# Mutating an antibody Fv against a Chloroflexota cupin domain

The starting design is an antibody Fv that sits mainly on strands of a cupin domain-containing protein from a Chloroflexota bacterium. All structures and binding effects here are computed predictions, not measurements.

Target sequence: MSAETFMRVTNRADKPLADLVPGVRRAIFFDAAEGSAQLSFGAVEIDPGREIPVHRHRIGDRYVEEGFFVVDGEGEVRVGEQSSPIRAGSFCVMSPADGFHSIRNTGSKALKFVMCFAGTGVQMERKT

Starting design: VH: DVQLQESGPSLVKPSQTLSLTCSVTGDVDPDDYWSWIRKFPGNRLEYMGFVKDKDNIFYNPSLKSRISITRDTSKNQYYLDLNSVTTEDTATYYCANDYFDYWGQGTLVTVSA VL: DIVLTQSPATLSVTPGNSVSLSCRASQSVSNDLHWYQQKSHESPRLLIKYATTRLSGIPSRFSGSGSGTDFTLSINSVETEDFGMYFCQQVYALPYTFGGGTKLEIK

The predicted pose of the binder on its target:
């Protein structure tokens, strides 16, 4: 049997963002529960002056890279000791996959971005 | 590895403030989040909140303005204050680390006249 | 708040048999679901993090599965030391919430 056709469209407004930490909200739109085999998609909003704590992503025993696209606002991404400003229109990939990273809102309005992972079942691992 | 231990009074009168200390030893990361959780009679668990630093604090809305969680970084101590307690606040209180893989042994606090 | 419903409330089993414990979330929690064991007069012990990842030192007879809203903790060949309470916890959304628990007891 050939691969079954799969298309799912979810609008951002159809799924509320949940508080990850104070000032940071996100939702996962596509993952294994929604029938995705190879990708996870999510949306994140970060309030001014707030940040996603230093972390990395894994699926089981392997680490996975994150990519994101900034929809609105401005901020800073840090991977290890390197950092770069980001703003509306920025594309970012964070490599290597096992590197710790953080994302901070340096602007005066909400930093909004879409994130994607190469896989499903992604768990967040904070730095200890 | 870390070790956590709760301390404080085991008996508190209604309308008073319940105050507990979580003491943390071992490989303490100053950037960690430290949580308070309580277990009521009848095995119901409630997440109360966490503290990392003065700008990164969360309180469960169910506790409204009654709860305060603070820290003393020089002592690796984390404090829970719960104001205006009633008998419904009788529970075993636990502190835990960010990943919930380390918990204190718990302390039973009874609120009784 | 996200409600976690655990079933059954009590599960009686003869040692050596296998069991499955259920946790269902009122909305998707992705894979941000932890499982705990708690014996009398002890603190909770984290068994499985993020639905499927067994912690170091936890016997291989424990396994977790599921994602989204439906999660299962499986114990293959239950041993007498496994009796006690089991809780699920979602860490997807603040405030974090716990299930009501399943008591595993000897039949």
């Amino acid at each position: 049997m050939s691969a079954e056709t799969f298309m799912r469209v979810t609008n951002r407004a159809d799924k509320p963002l949940a508080d990850l930490v104070p000032g940071v909200r996100r939702a996962i739109f596509f993952d294994a529960a929604e029938g995705s085999a190879q990708l996870s998609f999510g949306a994140v909003e970060i309030d001014p002056g707030r940040e996603i704590p230093v972390h990395r992503h894994r699926i089981g025993d392997r680490y996975v890279e994150e990519g994101f696209f900034v929809v609105d606002g401005e901020g800073e991404v840090r991977v290890g000791e390197q950092s770069s400003p980001i703003r509306a229109g920025s594309f970012c990939v964070m490599s290597p996959a096992d590197g710790f990273h953080s994302i901070r809102n340096t602007g005066s309005k909400a930093l909004k971005f879409v994130m994607c992972f190469a896989g499903t079942g992604v768990q967040m691992e904070r730095k200890t | 590895d870390v070790q956590l231990q709760e301390s404080g009074p085991s008996l508190v009168k209604p309308s008073q403030t319940l105050s507990l200390t979580c003491s943390v030893t071992g490989d303490v990361d100053p950037d960690d989040y430290w949580s308070w959780i309580r277990k009521f009679p009848g095995n119901r668990l409630e997440y109360m909140g966490f503290v990392k630093d003065k700008d990164n604090i969360f309180y469960n809305p169910s506790l409204k303005s009654r709860i305060s969680i603070t820290r003393d970084t020089s002592k690796n101590q984390y404090y829970l204050d719960l104001n205006s307690v009633t008998t419904e606040d009788t529970a075993t209180y636990y502190c835990a680390n960010d990943y919930f893989d380390y918990w204190g042994q718990g302390t039973l606090v009874t609120v009784s006249a | 708040d996200i409600v976690l419903t655990q079933s059954p409330a009590t599960l009686s089993v003869t040692p050596g048999n296998s069991v499955s414990l259920s946790c269902r979330a009122s909305q998707s929690v992705s894979n941000d679901l932890h499982w705990y064991q708690q014996k009398s007069h002890e603190s909770p012990r984290l068994l499985i993090k993020y639905a499927t990842t067994r912690l170091s030192g936890i016997p291989s007879r424990f396994s977790g599965s599921g994602s989204g809203t439906d999660f299962t903790l499986s114990i293959n060949s239950v041993e007498t030391e496994d009796f006690g309470m089991y809780f699920c916890q979602q860490v997807y959304a603040l405030p974090y919430t716990f299930g009501g628990g399943t008591k595993l007891e000897i039949k």

Numbering is sequential along each chain and follows no antibody scheme. In CDR-L3, light-chain Tyr92 and Leu94 lie against the target between Ala18 and Ile28. Light-chain Asn31, Tyr50 and Thr53 follow the target from Gly121 to Met124, and heavy-chain Tyr99 meets its C-terminal end. Salt bridges join light-chain Asp32 to target Arg26 and heavy-chain Asp98 to target Arg126. Each trial is compared with the baseline, the best design so far.

1. Heavy-chain F58Y is predicted to be harmless, with no clear gain. In CDR-H2, Phe58 only grazes target Pro22, while tyrosine rests against it more fully. Aromatic rings pair well with proline, and keeping the ring may be why little changes. The baseline retains Phe58.

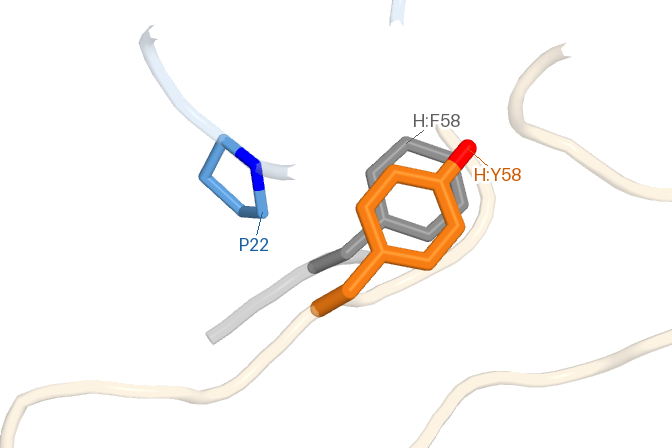
Heavy-chain F58Y beside target Pro22, with the old side chain in gray, the new one in orange and the target in blue. In every panel, a dashed line is a polar contact in that particular model; some don't hold up in repeat predictions, and the text doesn't count them.

2. Heavy-chain D29Q and Y33F with light-chain L94I are predicted to bind better. In CDR-H1, Gln29 touches target Thr128 as aspartate does, and Phe33 keeps target Pro53 but gives up Arg126. Light-chain Ile94 keeps the backbone hydrogen bond to target Asp19 and the packing on Asp19 and Val21, trading Leu20 for Pro22. Light-chain Tyr92 loses its hydrogen bond to the target Ile28 backbone. Isoleucine may fit this nonpolar stretch well, but the credit cannot be divided. All three mutations enter the baseline.

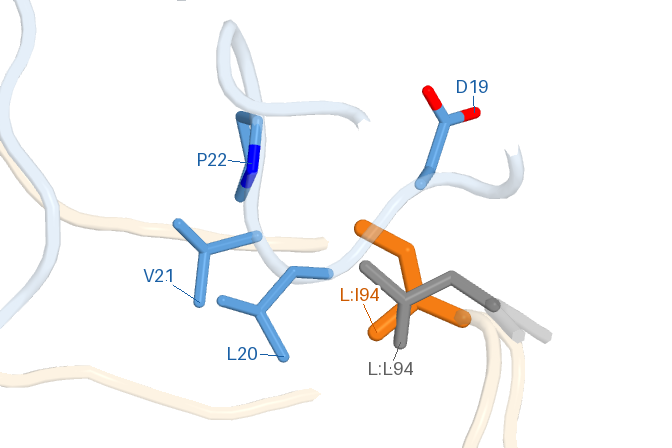
Light-chain L94I with target Asp19, Leu20, Val21 and Pro22.

3. With light-chain D32L, predicted affinity is far lower. Asp32 in CDR-L1 forms a salt bridge with target Arg26, and the variant has no reliable placement on the target. Leucine is similar in size but uncharged, so it probably leaves the arginine without a partner. Asp32 stays.

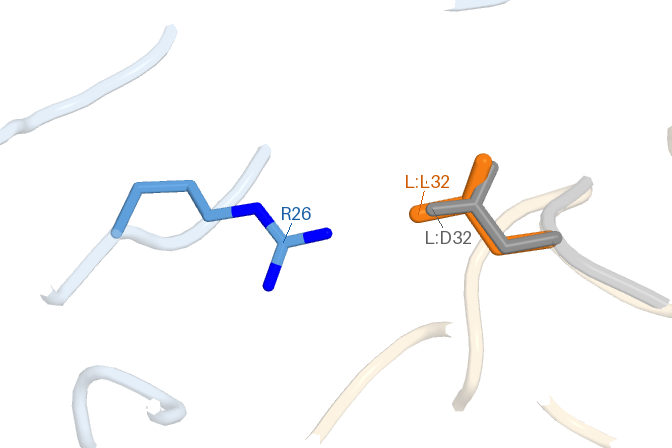
Light-chain D32L near target Arg26, overlaid on the baseline pose.

4. Heavy-chain D31L scores about level with the baseline. Asp31 in CDR-H1 just brushes target Lys127, whereas leucine lies against Lys127 and Thr128. Light-chain Tyr96 gains a hydrogen bond to target Arg126, but heavy-chain Asp98 and Tyr99 stop packing against that arginine, and light-chain Thr53 loses its bond to target Gln123. The gains and losses may cancel, and the mutation is not kept.

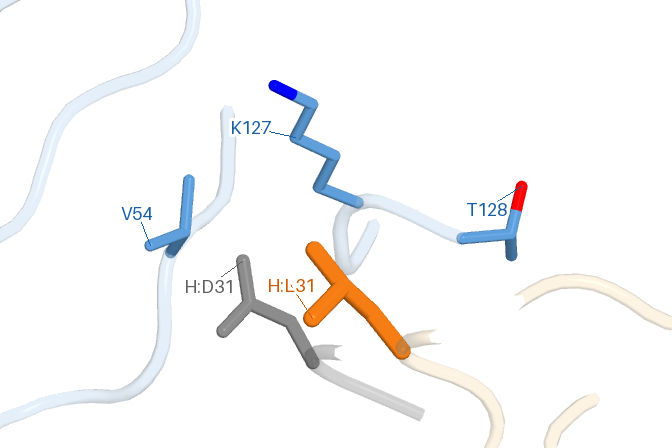
Heavy-chain D31L with target Val54, Lys127 and Thr128.

5. Heavy-chain F50A and Y99D with light-chain T53I greatly underperform in silico and are dropped. In the baseline, heavy-chain Phe50 skims target Val21 and Pro22, and light-chain Thr53 hydrogen-bonds to target Gln123. Heavy-chain Tyr99 in CDR-H3 covers target Glu125, Arg126 and Thr128 and bonds to the Arg126 backbone. The variant's pose is uncertain. Losing two rings and placing an acid near target Glu125 are plausible costs, though no mutation is isolated.

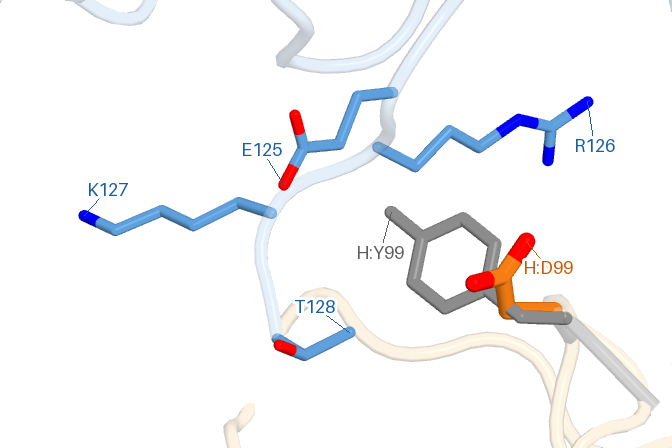
Heavy-chain Y99D overlaid on the baseline pose, with target Glu125 through Thr128.

6. Heavy-chain F58I is predicted to be very harmful. In the current baseline Phe58 rests on target Pro22, and with isoleucine no dependable complex emerges. Since tyrosine is tolerated in trial 1, the position seems to need a flat aromatic face, which a branched aliphatic side chain cannot supply. Phe58 remains.

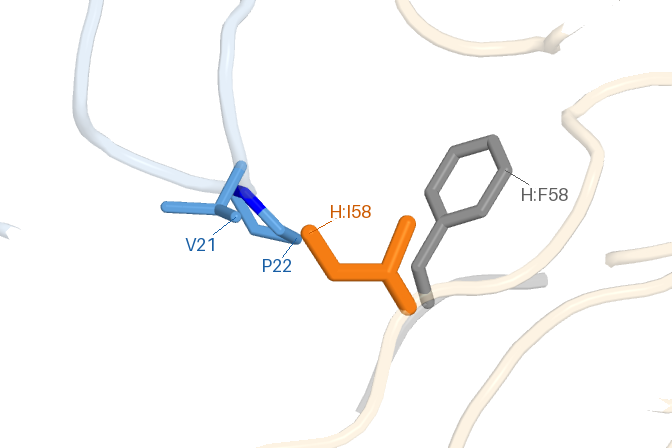
Heavy-chain F58I overlaid on the baseline pose, next to target Val21 and Pro22.

7. Light-chain T53S and Y92W together score far below the baseline. Ser53 in CDR-L2 preserves the hydrogen bond to target Gln123. Trp92 keeps tyrosine's contacts with target Ala18 and Arg26 and extends to Ala27 and Ile28. Elsewhere, light-chain Tyr96 gains a bond to the target Leu20 backbone, and heavy-chain Gln29 leaves target Thr128. These contacts do not explain so large a drop. Neither mutation is kept.

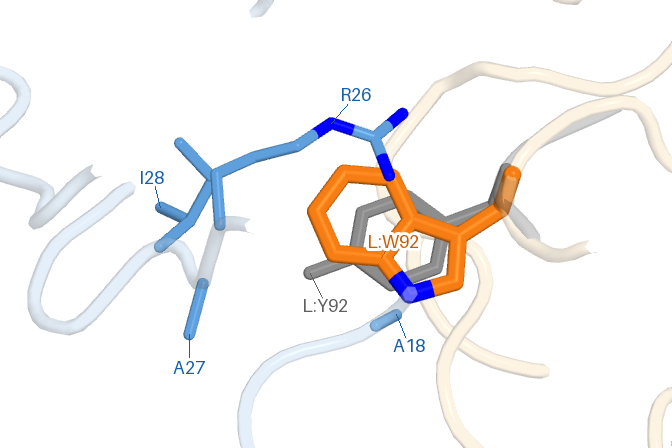
Light-chain Y92W with target Ala18, Arg26, Ala27 and Ile28.

8. Heavy-chain F58L with light-chain Y50L is predicted to bind much worse. The pair removes the ring on target Pro22 and the CDR-L2 tyrosine that lies on target Gln123 and hydrogen-bonds to the Met124 backbone. The variant cannot be placed reliably. Leucine offers neither a flat ring nor a hydroxyl, so either mutation could contribute. The baseline stands.

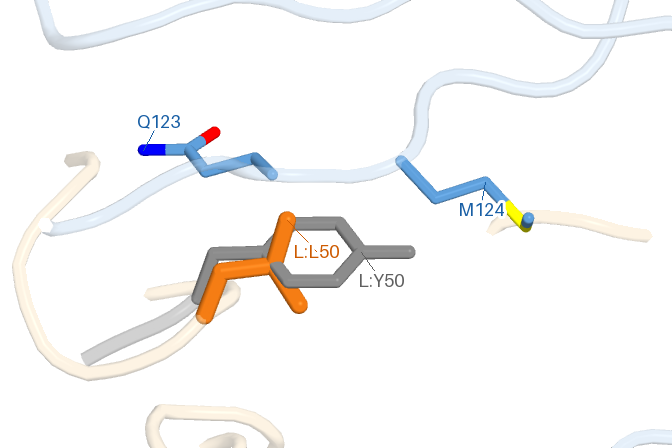
Light-chain Y50L overlaid on the baseline pose, with target Gln123 and Met124.

9. For heavy-chain I57Y plus light-chain I94Y, predicted affinity is much lower. Heavy-chain Ile57 makes only glancing contact with target Pro22, while light-chain Ile94 fits against target Asp19, Val21 and Pro22. The variant has no trustworthy pose. Two bulkier side chains may crowd this patch and disturb the backbone pairing with Asp19, but their effects cannot be separated. Both isoleucines stay.

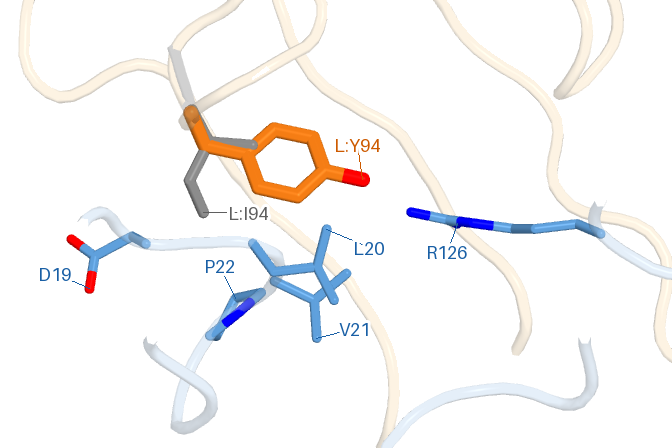
Light-chain I94Y overlaid on the baseline pose, with target Asp19 through Pro22 and Arg126.

10. Heavy-chain D31N and Y99R with light-chain Y92W are predicted to be strongly harmful. In the baseline, heavy-chain Asp31 hardly reaches target Lys127, heavy-chain Tyr99 lies along target Glu125, Arg126 and Thr128, and light-chain Tyr92 meets target Ala18 and Arg26. The new contacts are too uncertain to read. Arg99 could be repelled by target Arg126, although the other mutations may share the cost. None is carried forward.

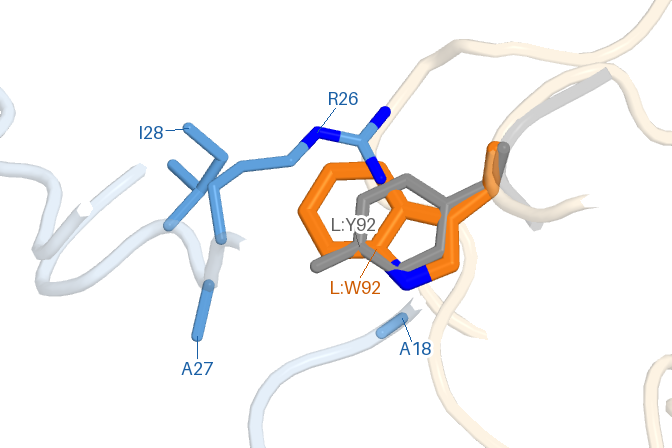
Light-chain Y92W overlaid on the baseline pose, with target Ala18 and Arg26 through Ile28.

11. Heavy-chain I57V is predicted to bind about as well as the baseline. Both side chains only graze target Pro22, so the missing methyl group probably matters little. Hydrogen bonds appear from heavy-chain Asn56 to target Arg50 and from light-chain Tyr96 to target Arg126, while light-chain Asn31 loses its bond to the target Val122 backbone. The baseline keeps Ile57.

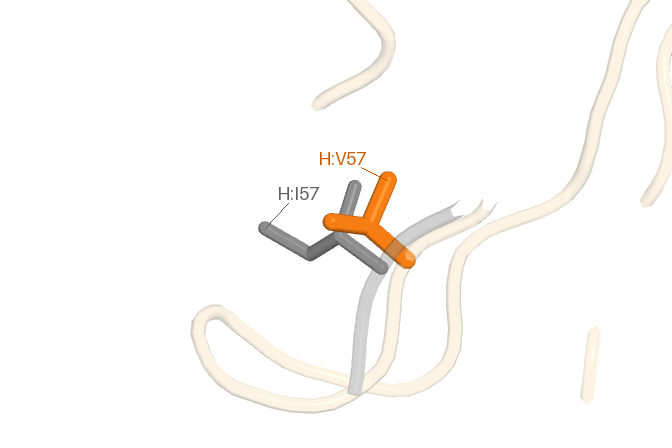
Heavy-chain I57V, with no target residue near enough to be drawn.

12. Heavy-chain I57R, F58H and D98E score far below the baseline and are discarded. The first two put polar side chains where Ile57 and Phe58 border target Pro22. The third lengthens the CDR-H3 acid that forms a salt bridge with target Arg126. No convincing pose results. Poorer proline packing or a misaligned salt bridge could be responsible, and the trial does not distinguish them.

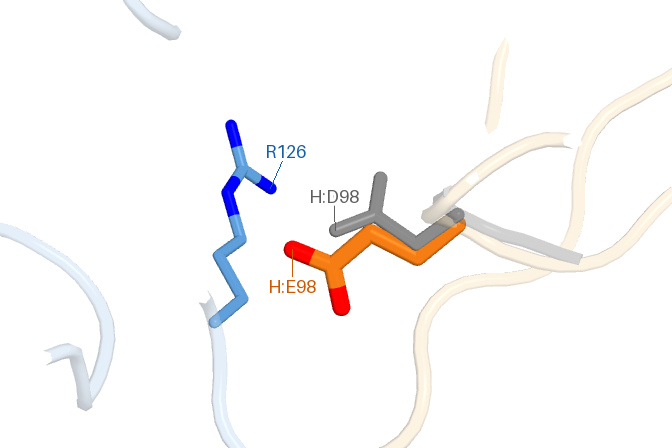
Heavy-chain D98E overlaid on the baseline pose, beside target Arg126.

13. Light-chain Y92W alone underperforms in silico. As in trial 7, tryptophan adds target Ala27 and Ile28 to the Ala18 and Arg26 contacts, light-chain Tyr96 bonds to the target Leu20 backbone, and heavy-chain Gln29 loses target Thr128. The larger ring may shift the Fv at the expense of its fit elsewhere. The drop is smaller than in trial 7, suggesting that T53S adds to the loss there. Tyr92 stays.

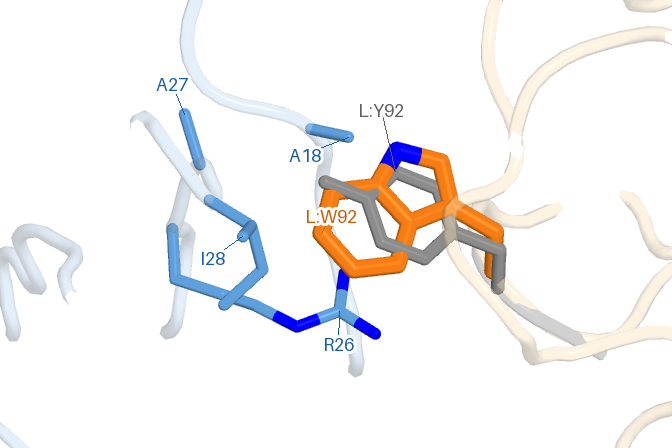
Light-chain Y92W against target Ala18, Arg26, Ala27 and Ile28.

14. Heavy-chain K52G is predicted to be helpful. Neither lysine nor glycine at this CDR-H2 position holds a lasting contact with the target, so contacts give no explanation. Removing a long, charged side chain or freeing the backbone may let the loop settle better. Gly52 joins the baseline.

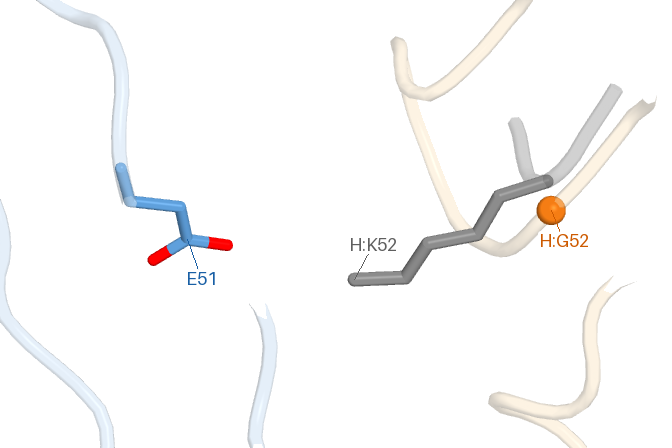
Heavy-chain K52G with target Glu51.

15. Heavy-chain V28S and K54E outperform the baseline in silico. Position 28 in CDR-H1 and position 54 in CDR-H2 have no consistent target contact before or after. The benefit may be indirect, through loop shape or overall charge, and cannot be assigned to either mutation. Both are carried forward.

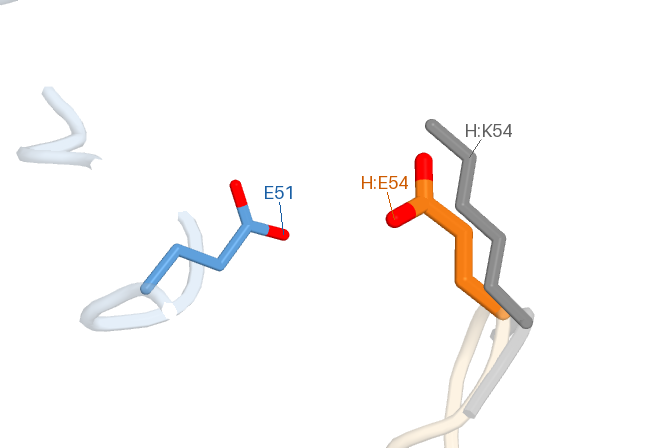
Heavy-chain K54E with target Glu51.

16. With heavy-chain N56D, predicted affinity is lower. Asn56 in CDR-H2 lightly touches target Arg50, Glu51 and Pro53, while aspartate brushes only Pro53. A further negative charge beside heavy-chain Glu54 and Asp55 may strain the loop or be repelled by target Glu51. Asn56 is retained.

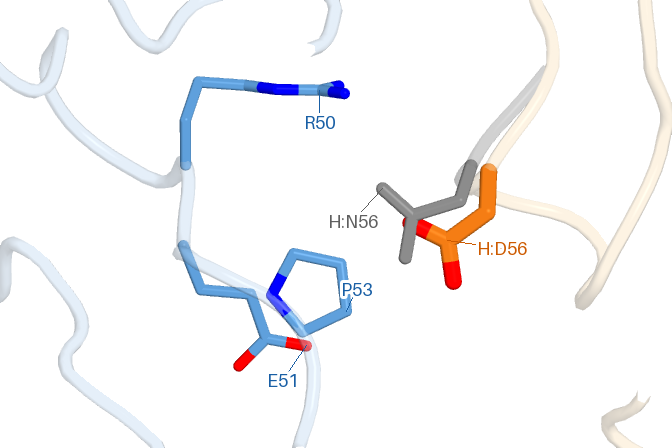
Heavy-chain N56D with target Arg50, Glu51 and Pro53.

The best design overall comes from trial 15. It carries heavy-chain V28S, D29Q, Y33F, K52G and K54E with light-chain L94I. It is predicted to bind far better than the starting design, and its interface is modelled with confidence.

Final design: VH: DVQLQESGPSLVKPSQTLSLTCSVTGDSQPDDFWSWIRKFPGNRLEYMGFVGDEDNIFYNPSLKSRISITRDTSKNQYYLDLNSVTTEDTATYYCANDYFDYWGQGTLVTVSA VL: DIVLTQSPATLSVTPGNSVSLSCRASQSVSNDLHWYQQKSHESPRLLIKYATTRLSGIPSRFSGSGSGTDFTLSINSVETEDFGMYFCQQVYAIPYTFGGGTKLEIK

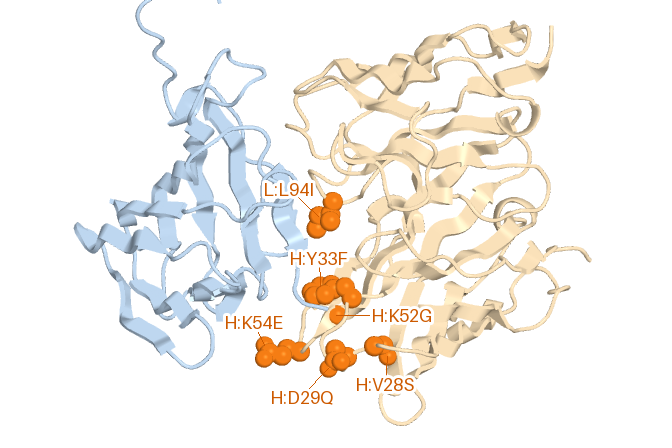
The final complex, with the target in pale blue, the binder in pale orange and side chains that differ from the start as orange spheres.

The predictions favor a binder that meets target Arg26 and Arg126 with acids, here light-chain Asp32 and heavy-chain Asp98, though only the former is tested alone. Around them they favor aromatic side chains: phenylalanine or tyrosine at heavy-chain 58 on target Pro22, light-chain Tyr92 on target Ala18 and Arg26, light-chain Tyr50 on target Gln123, and heavy-chain Tyr99 at the target's C-terminus. The interface also uses an aliphatic residue at light-chain 94, paired by its backbone with target Asp19, and light-chain Thr53, bonded to target Gln123. Support for these last four positions comes from contacts and combined mutations.

The predicted gains come from leaving this core largely intact while making modest substitutions and adjusting heavy-chain loop positions outside steady contact. The predictions disfavor a nonpolar replacement for light-chain Asp32, an aliphatic residue at heavy-chain 58, tryptophan at light-chain 92 despite its wider contact, and aspartate at heavy-chain 56.